The surface our binder covers is one face of a helix and the neighboring N-terminal strand of a toxin from Bacteroidota. The binder is a nanobody, numbered sequentially rather than by an antibody scheme. Every structure and outcome here is a computed prediction, untested by experiment.

The target: MAKVILRQEAIDDLNDIWDYTFEKWSEKQADRYYLTLKFACMQIGENPELGKQYDGINSNLLGLRTGKHIIFYQQIAEDEIEIIRILHERMDLKNRIDE

The starting nanobody: EVQLVESGGGLVQPGGSLRLSCVGSGRPLSSYDVGWYRQAPGQEPEFLARILTSGSIDYADSVKGRFTISRDLAKSTVYLQMDYLKPEDTAVYYCNADDPSTGEMAWGQGTQVTVSS

This is the structural model for those sequences.
Amino acid sequence: MAKVILRQEAIDDLNDIWDYTFEKWSEKQADRYYLTLKFACMQIGENPELGKQYDGINSNLLGLRTGKHIIFYQQIAEDEIEIIRILHERMDLKNRIDE
Amino acid sequence: EVQLVESGGGLVQPGGSLRLSCVGSGRPLSSYDVGWYRQAPGQEPEFLARILTSGSIDYADSVKGRFTISRDLAKSTVYLQMDYLKPEDTAVYYCNADDPSTGEMAWGQGTQVTVSS
């Protein structure tokens, strides 16, 4: 299992997703969706090849679609994964990742 | 980084009790928010309980009053005491440690709990 590190922007993305889901639906849905995304990060650590390549943005960038979001990550060492961003599938992904 | 190993799962009759342990190594658990989660087959994962670095404790409503989280920092261990177990508590139970200052996220391998007569 690879070590998983969330970049600060990814931590902020998770918190923003929770807030949005809470406001739109409920605390129960926000907790469930947040946990779904958190578990997907665990699955990336278990199998870093789960995501697909996003060559149009960065040749080393992988993304795993979970619900309506894509978890973007890079393998930064043999046993280390960095979660870069967690962005809604309809966002301008290139601009948001380059921020 | 911290490495986590859960133990204490097994087969228990309804109404019984189990105590799960999550042993951490590598870095002190005092630096982490530590929580327990579970996932039954075909179900979404569920939050159960969490101890923050401050010592503050949160429980999911579904287990409040039946489950108790505690920690022994000298033994680098977080416990989940589960009382009055029901068949719907059957799941794989996971320990998780998050360090929000570094972004580190660690999970144990999970321990199976089966509540059945």

Framework residues Y37, Q39, P45, Y94 and W107 lie against the target helix, around L35, K38, F39 and M42, while CDR3 reaches K38 and runs along the strand at V4 to L6. Each variant is compared with its parent sequence, the best design up to that point.

## Variant 1: E104L and M105D

Carrying E104L and M105D in CDR3, the binder is predicted to be much weaker than the parent sequence. M105 hydrogen-bonds to the backbone of target V4 and nestles against L6, K38 and C41; aspartate trades this for a salt bridge to K38. Position 104 moves from target I5 to I11, and the shifted binder loses hydrogen bonds from N96 and G103. Burying methionine may matter more than pairing charges, though both substitutions are suspects.

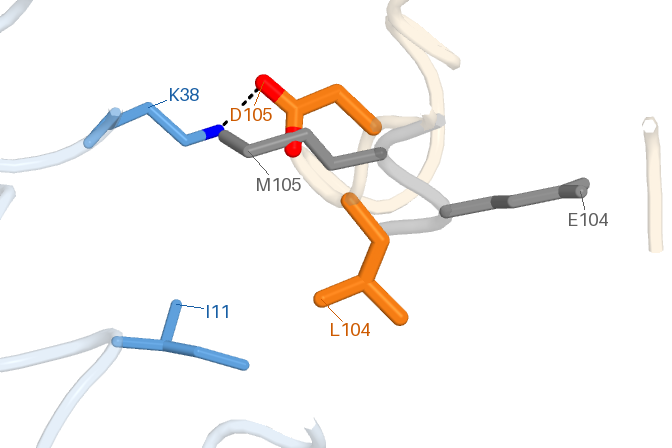
E104L and M105D near target I11 and K38, with the old binder laid onto the new pose, old side chains gray, new ones orange and target residues blue. Dashes in these pictures mark polar contacts in a single prediction; a bond that most other predictions lack is treated as absent in the text.

## Variant 2: T102N and G103A

Here's what T102N and G103A do in the model: they sharply lower affinity. In the parent, T102 grazes target I5 and L6, and G103 pairs backbone to backbone with L6. The variant has no reliable pose. Glycine permits tight approaches and unusual backbone angles, so even a methyl group might interfere, but T102N could contribute too.

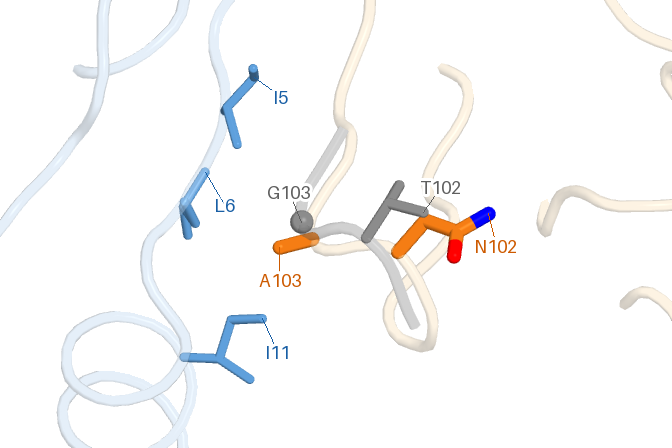
T102N and G103A beside target I5, L6 and I11.

## Variant 3: D99N

My read on D99N: probably no real difference in predicted affinity. Neither side chain at this CDR3 position makes lasting contact with the target, so the charge seems dispensable. Binder Y37 picks up contact with target K38, to no evident benefit. We keep the parent.

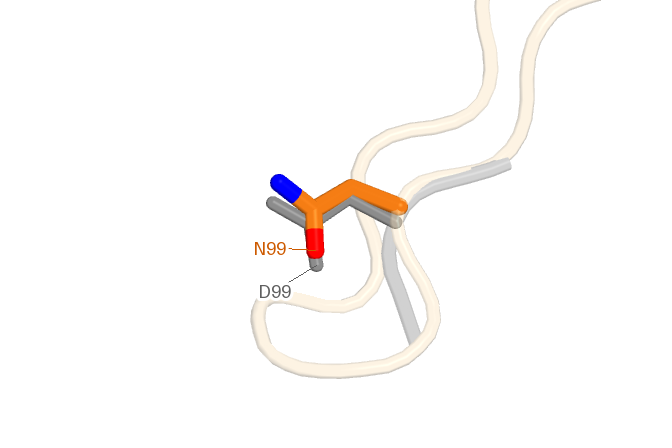
D99N, with no target residue close enough to draw.

## Variant 4: L52D

Given L52D in CDR2, predicted binding rises. Neither leucine nor aspartate steadily touches the target. Binder Y37 again reaches target K38, but that also happened with D99N, so the contacts don't explain the gain. This variant becomes the parent sequence.

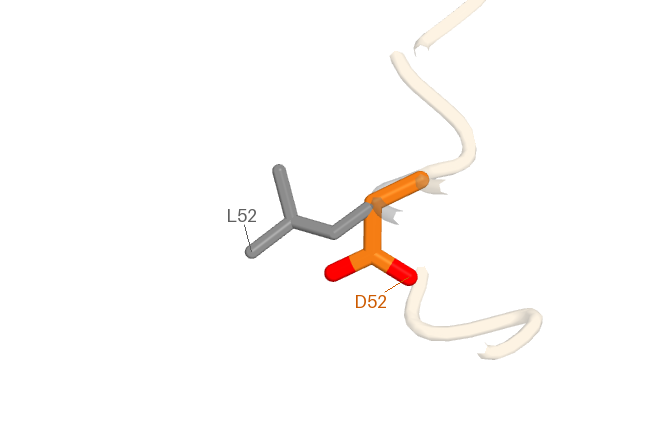
L52D, with no target residue in range.

## Variant 5: D98N and G103D

The binder with D98N and G103D is predicted to fall far short of the parent, and its placement becomes uncertain. Asparagine lacks the charge behind D98's salt bridge to target K38, while aspartate puts a charged side chain where glycine meets target L6. Either could be responsible.

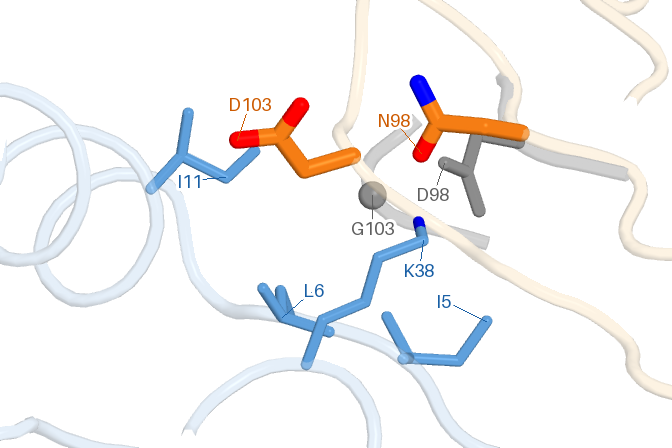
D98N and G103D laid onto the earlier pose, with target I5, L6, I11 and K38.

## Variant 6: S31E and T53S

Carrying S31E in CDR1 and T53S in CDR2, the binder is expected to be stronger than the parent. Both positions stay off the interface before and after, leaving the gain unexplained and the credit undivided. We carry both forward, alongside L52D.

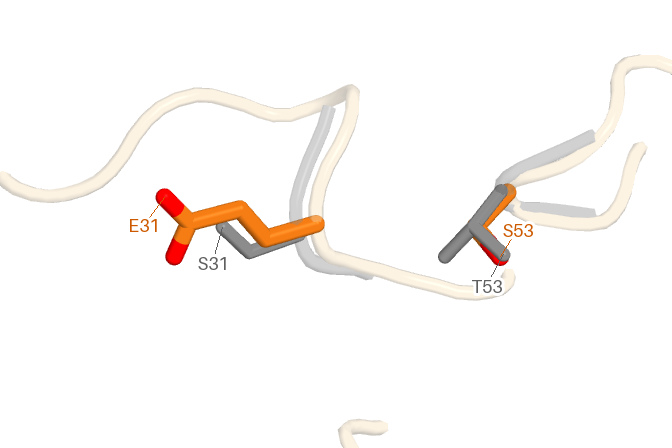
S31E and T53S, with no target residue near enough to show.

## Variant 7: N96D and M105Y

Here's what N96D and M105Y do to predicted affinity: they cut it steeply. In the parent, CDR3 residue N96 hydrogen-bonds to target K38. Aspartate might seem a natural partner for lysine, yet no convincing pose emerges. It adds a negative charge near binder D98, and tyrosine may be too rigid for methionine's niche by target L6 and C41.

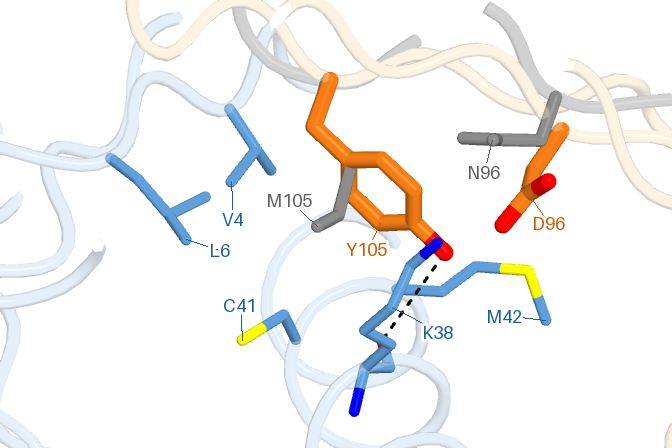
N96D and M105Y with target V4, L6, K38, C41 and M42.

## Variant 8: N96Y and G103N

For N96Y with G103N, my read is a large loss in modelled affinity. The binder shifts: Y96 rests on target L35 instead of bonding to K38, and N103 leaves L6 to brush Y34 and K38. Binder Y37 finds new hydrogen bonds to target R32 and T36, which apparently cannot make up for those lost.

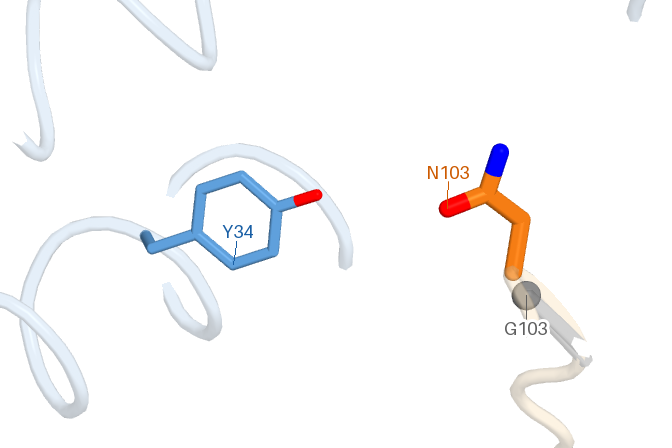
G103N near target Y34, with the old binder laid onto the new pose.

## Variant 9: N96D and G103K

With N96D and G103K, computed binding drops a long way. The parent's hydrogen bonds from these positions to target K38 and L6 give way to an unresolved pose. Like aspartate earlier, lysine at 103 accompanies a loss, hinting that charge isn't the issue, though N96D clouds the comparison.

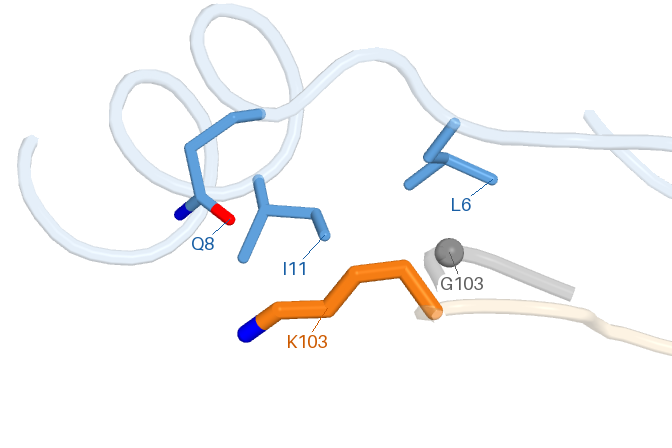
G103K laid onto the earlier pose, beside target L6, Q8 and I11.

## Variant 10: N96S and G103L

The binder with N96S and G103L is expected to underperform the parent by a wide margin, and no dependable pose appears. Serine shortens the side chain reaching target K38. Leucine suits target L6 chemically, but may crowd the backbone pairing that glycine makes there.

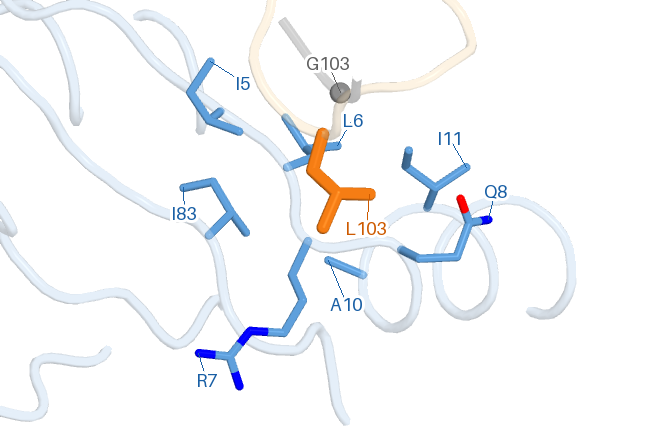
G103L laid onto the earlier pose, with target residues including I5, L6 and I11.

## Variant 11: G103F and E104F

Carrying G103F and E104F, the binder is predicted to be far weaker. G103 and E104 lie along target L6 and I5; with phenylalanines there, the binder has no settled position. Although this strand is hydrophobic, I suspect it leaves little room for adjacent aromatic rings.

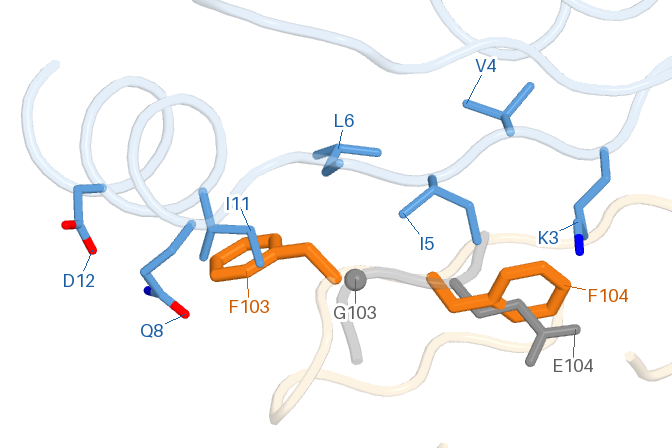
G103F and E104F laid onto the earlier pose, with target residues including V4, I5, L6 and I11.

## Variant 12: S101Y and T102S

Here's what S101Y and T102S do in CDR3: they greatly reduce predicted affinity. Position 101 remains clear of the target, and serine at 102 skims target I5 and L6 as threonine did. The contacts offer no explanation; the loop's preferred shape may have changed.

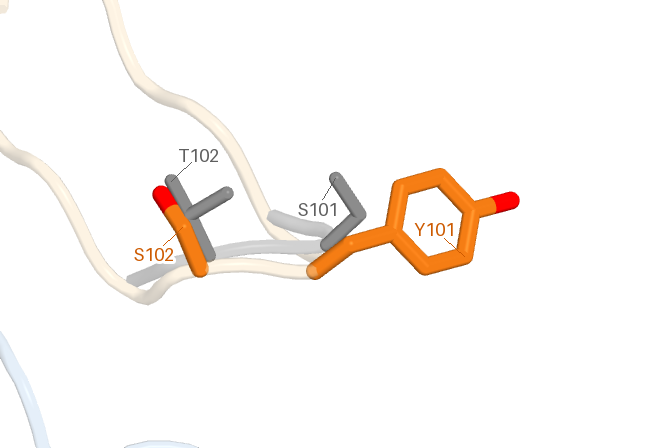
S101Y and T102S, with no target residue close enough to draw.

## Variant 13: N96L and M105F

My read on N96L and M105F: probably a major loss in computed affinity. The binder docks differently, with L96 against target F39 and F105 against K38 and M42. Leucine cannot make asparagine's side-chain hydrogen bond to K38, and position 105 leaves V4, L6 and C41. The new hydrophobic contacts seem a poor exchange.

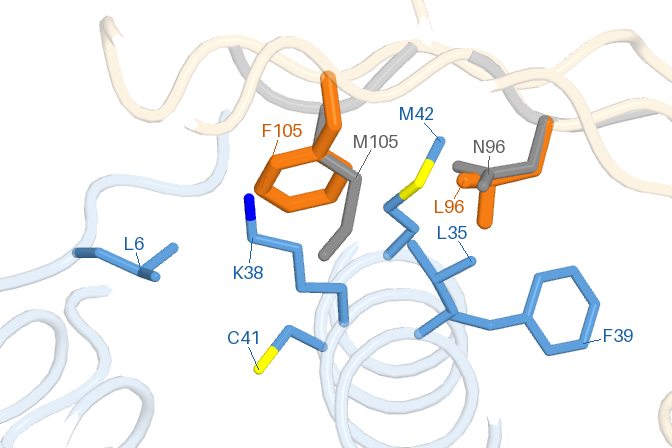
N96L and M105F with target L6, L35, K38, F39, C41 and M42, the old binder laid onto the new pose.

## Variant 14: N96S

Given N96S alone, predicted binding falls sharply. Serine still hydrogen-bonds to target K38, but binder M105 loses touch with target C41. So the bond by itself is insufficient. I infer that asparagine's particular length and shape help seat CDR3, which would fit the losses with aspartate, tyrosine and leucine too.

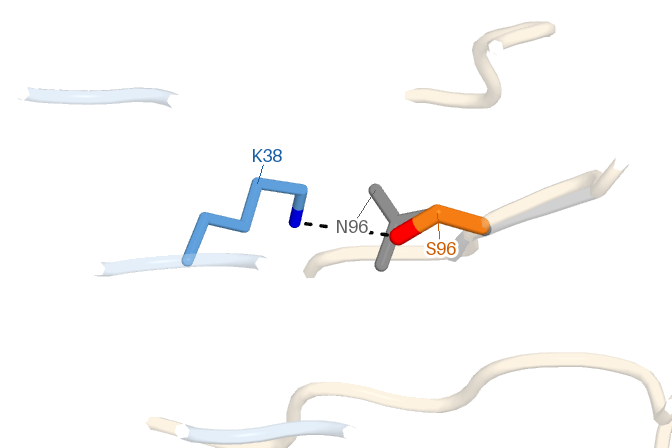
N96S beside target K38.

## Variant 15: G103T

The binder with G103T is predicted to trail the parent badly. In place of glycine's backbone bond to target L6, we get no trustworthy pose at all. This time the position is tested alone, and the result agrees with every paired substitution there: a side chain probably obstructs or distorts the strand pairing.

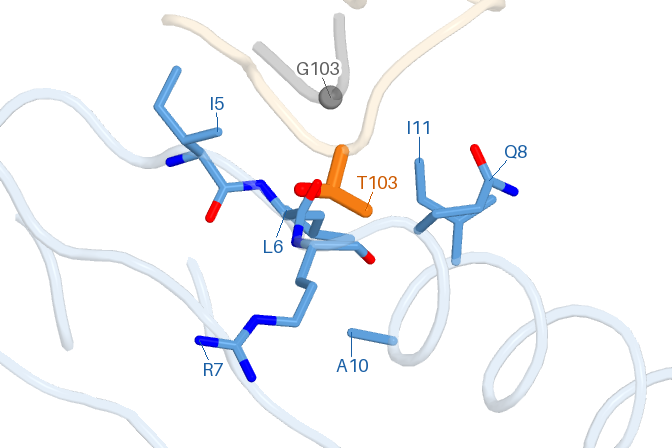
G103T laid onto the earlier pose, with target I5, L6, R7, Q8, A10 and I11.

## Variant 16: T102D

Carrying T102D, the binder is expected to be much weaker. Aspartate still grazes target L6 but no longer I5, while binder Y37 loses target K38 and M105 loses C41. Threonine's branched side chain may steady the loop in a way that aspartate, asparagine and serine cannot.

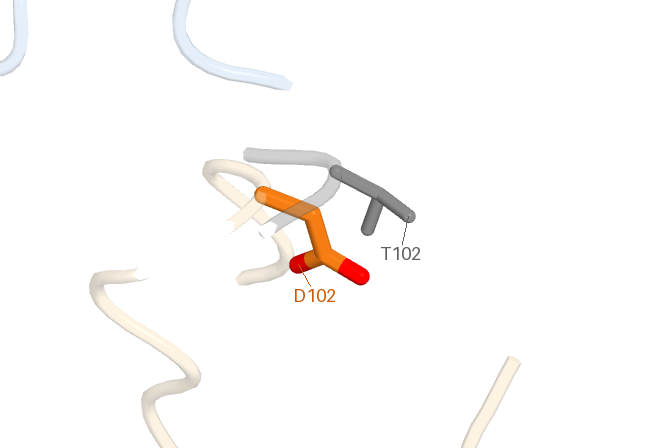
T102D, with no target residue in drawing range.

## Variant 17: E104R

Here's what E104R does in the model: it lowers affinity a great deal. Glutamate lies against target I5, whereas arginine makes no stable contact. Binder M105 loses its backbone bond to target V4, and Y37 comes away from K38 and F39. Repulsion from nearby target K3 is conceivable, but the earlier leucine and phenylalanine variants suggest that fit may matter as well.

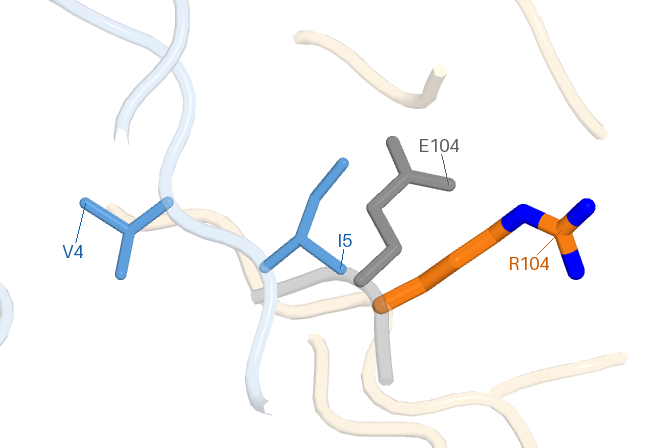
E104R beside target V4 and I5.

## What this target wants

The best design is variant 6, carrying S31E, L52D and T53S. It has a confidently modelled interface and is predicted to bind far better than the start.

Its sequence: EVQLVESGGGLVQPGGSLRLSCVGSGRPLSEYDVGWYRQAPGQEPEFLARIDSSGSIDYADSVKGRFTISRDLAKSTVYLQMDYLKPEDTAVYYCNADDPSTGEMAWGQGTQVTVSS

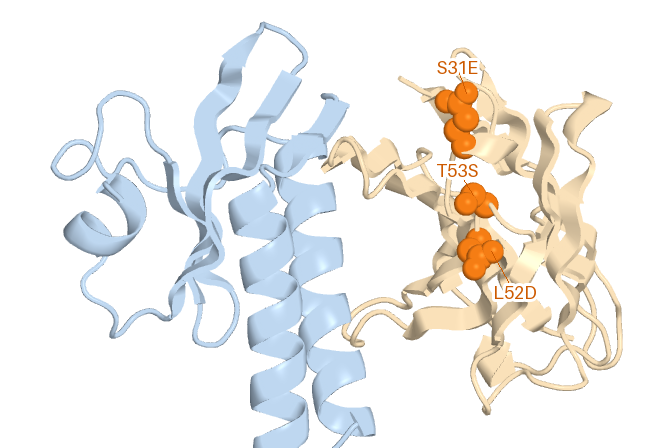
The final complex, with the target pale blue, the binder pale orange and side chains that differ from the start as orange spheres.

On the target helix, the predictions favor a largely aromatic framework surface, with binder Y37, Q39, P45, Y94 and W107 covering target L35, F39 and M42. These positions are never varied, so their support is structural only. Target K38 takes a hydrogen bond from asparagine at 96 and a salt bridge from aspartate at 98.

Along the target strand, they favor threonine at 102, glycine at 103 to pair with L6, glutamate at 104 against I5, and flexible, hydrophobic methionine at 105, pairing with V4 and tucking against L6 and C41. The case for D98 and M105 rests on contacts and paired substitutions, whereas N96, T102, G103 and E104 each have a single substitution behind them.

The predictions argue against any side chain at 103, a replacement for N96, charge or aromatic bulk at 105, aspartate at 102 and arginine at 104. They favor keeping this CDR3 intact and exploring CDR1 and CDR2, where the gains arise without direct contact with the target.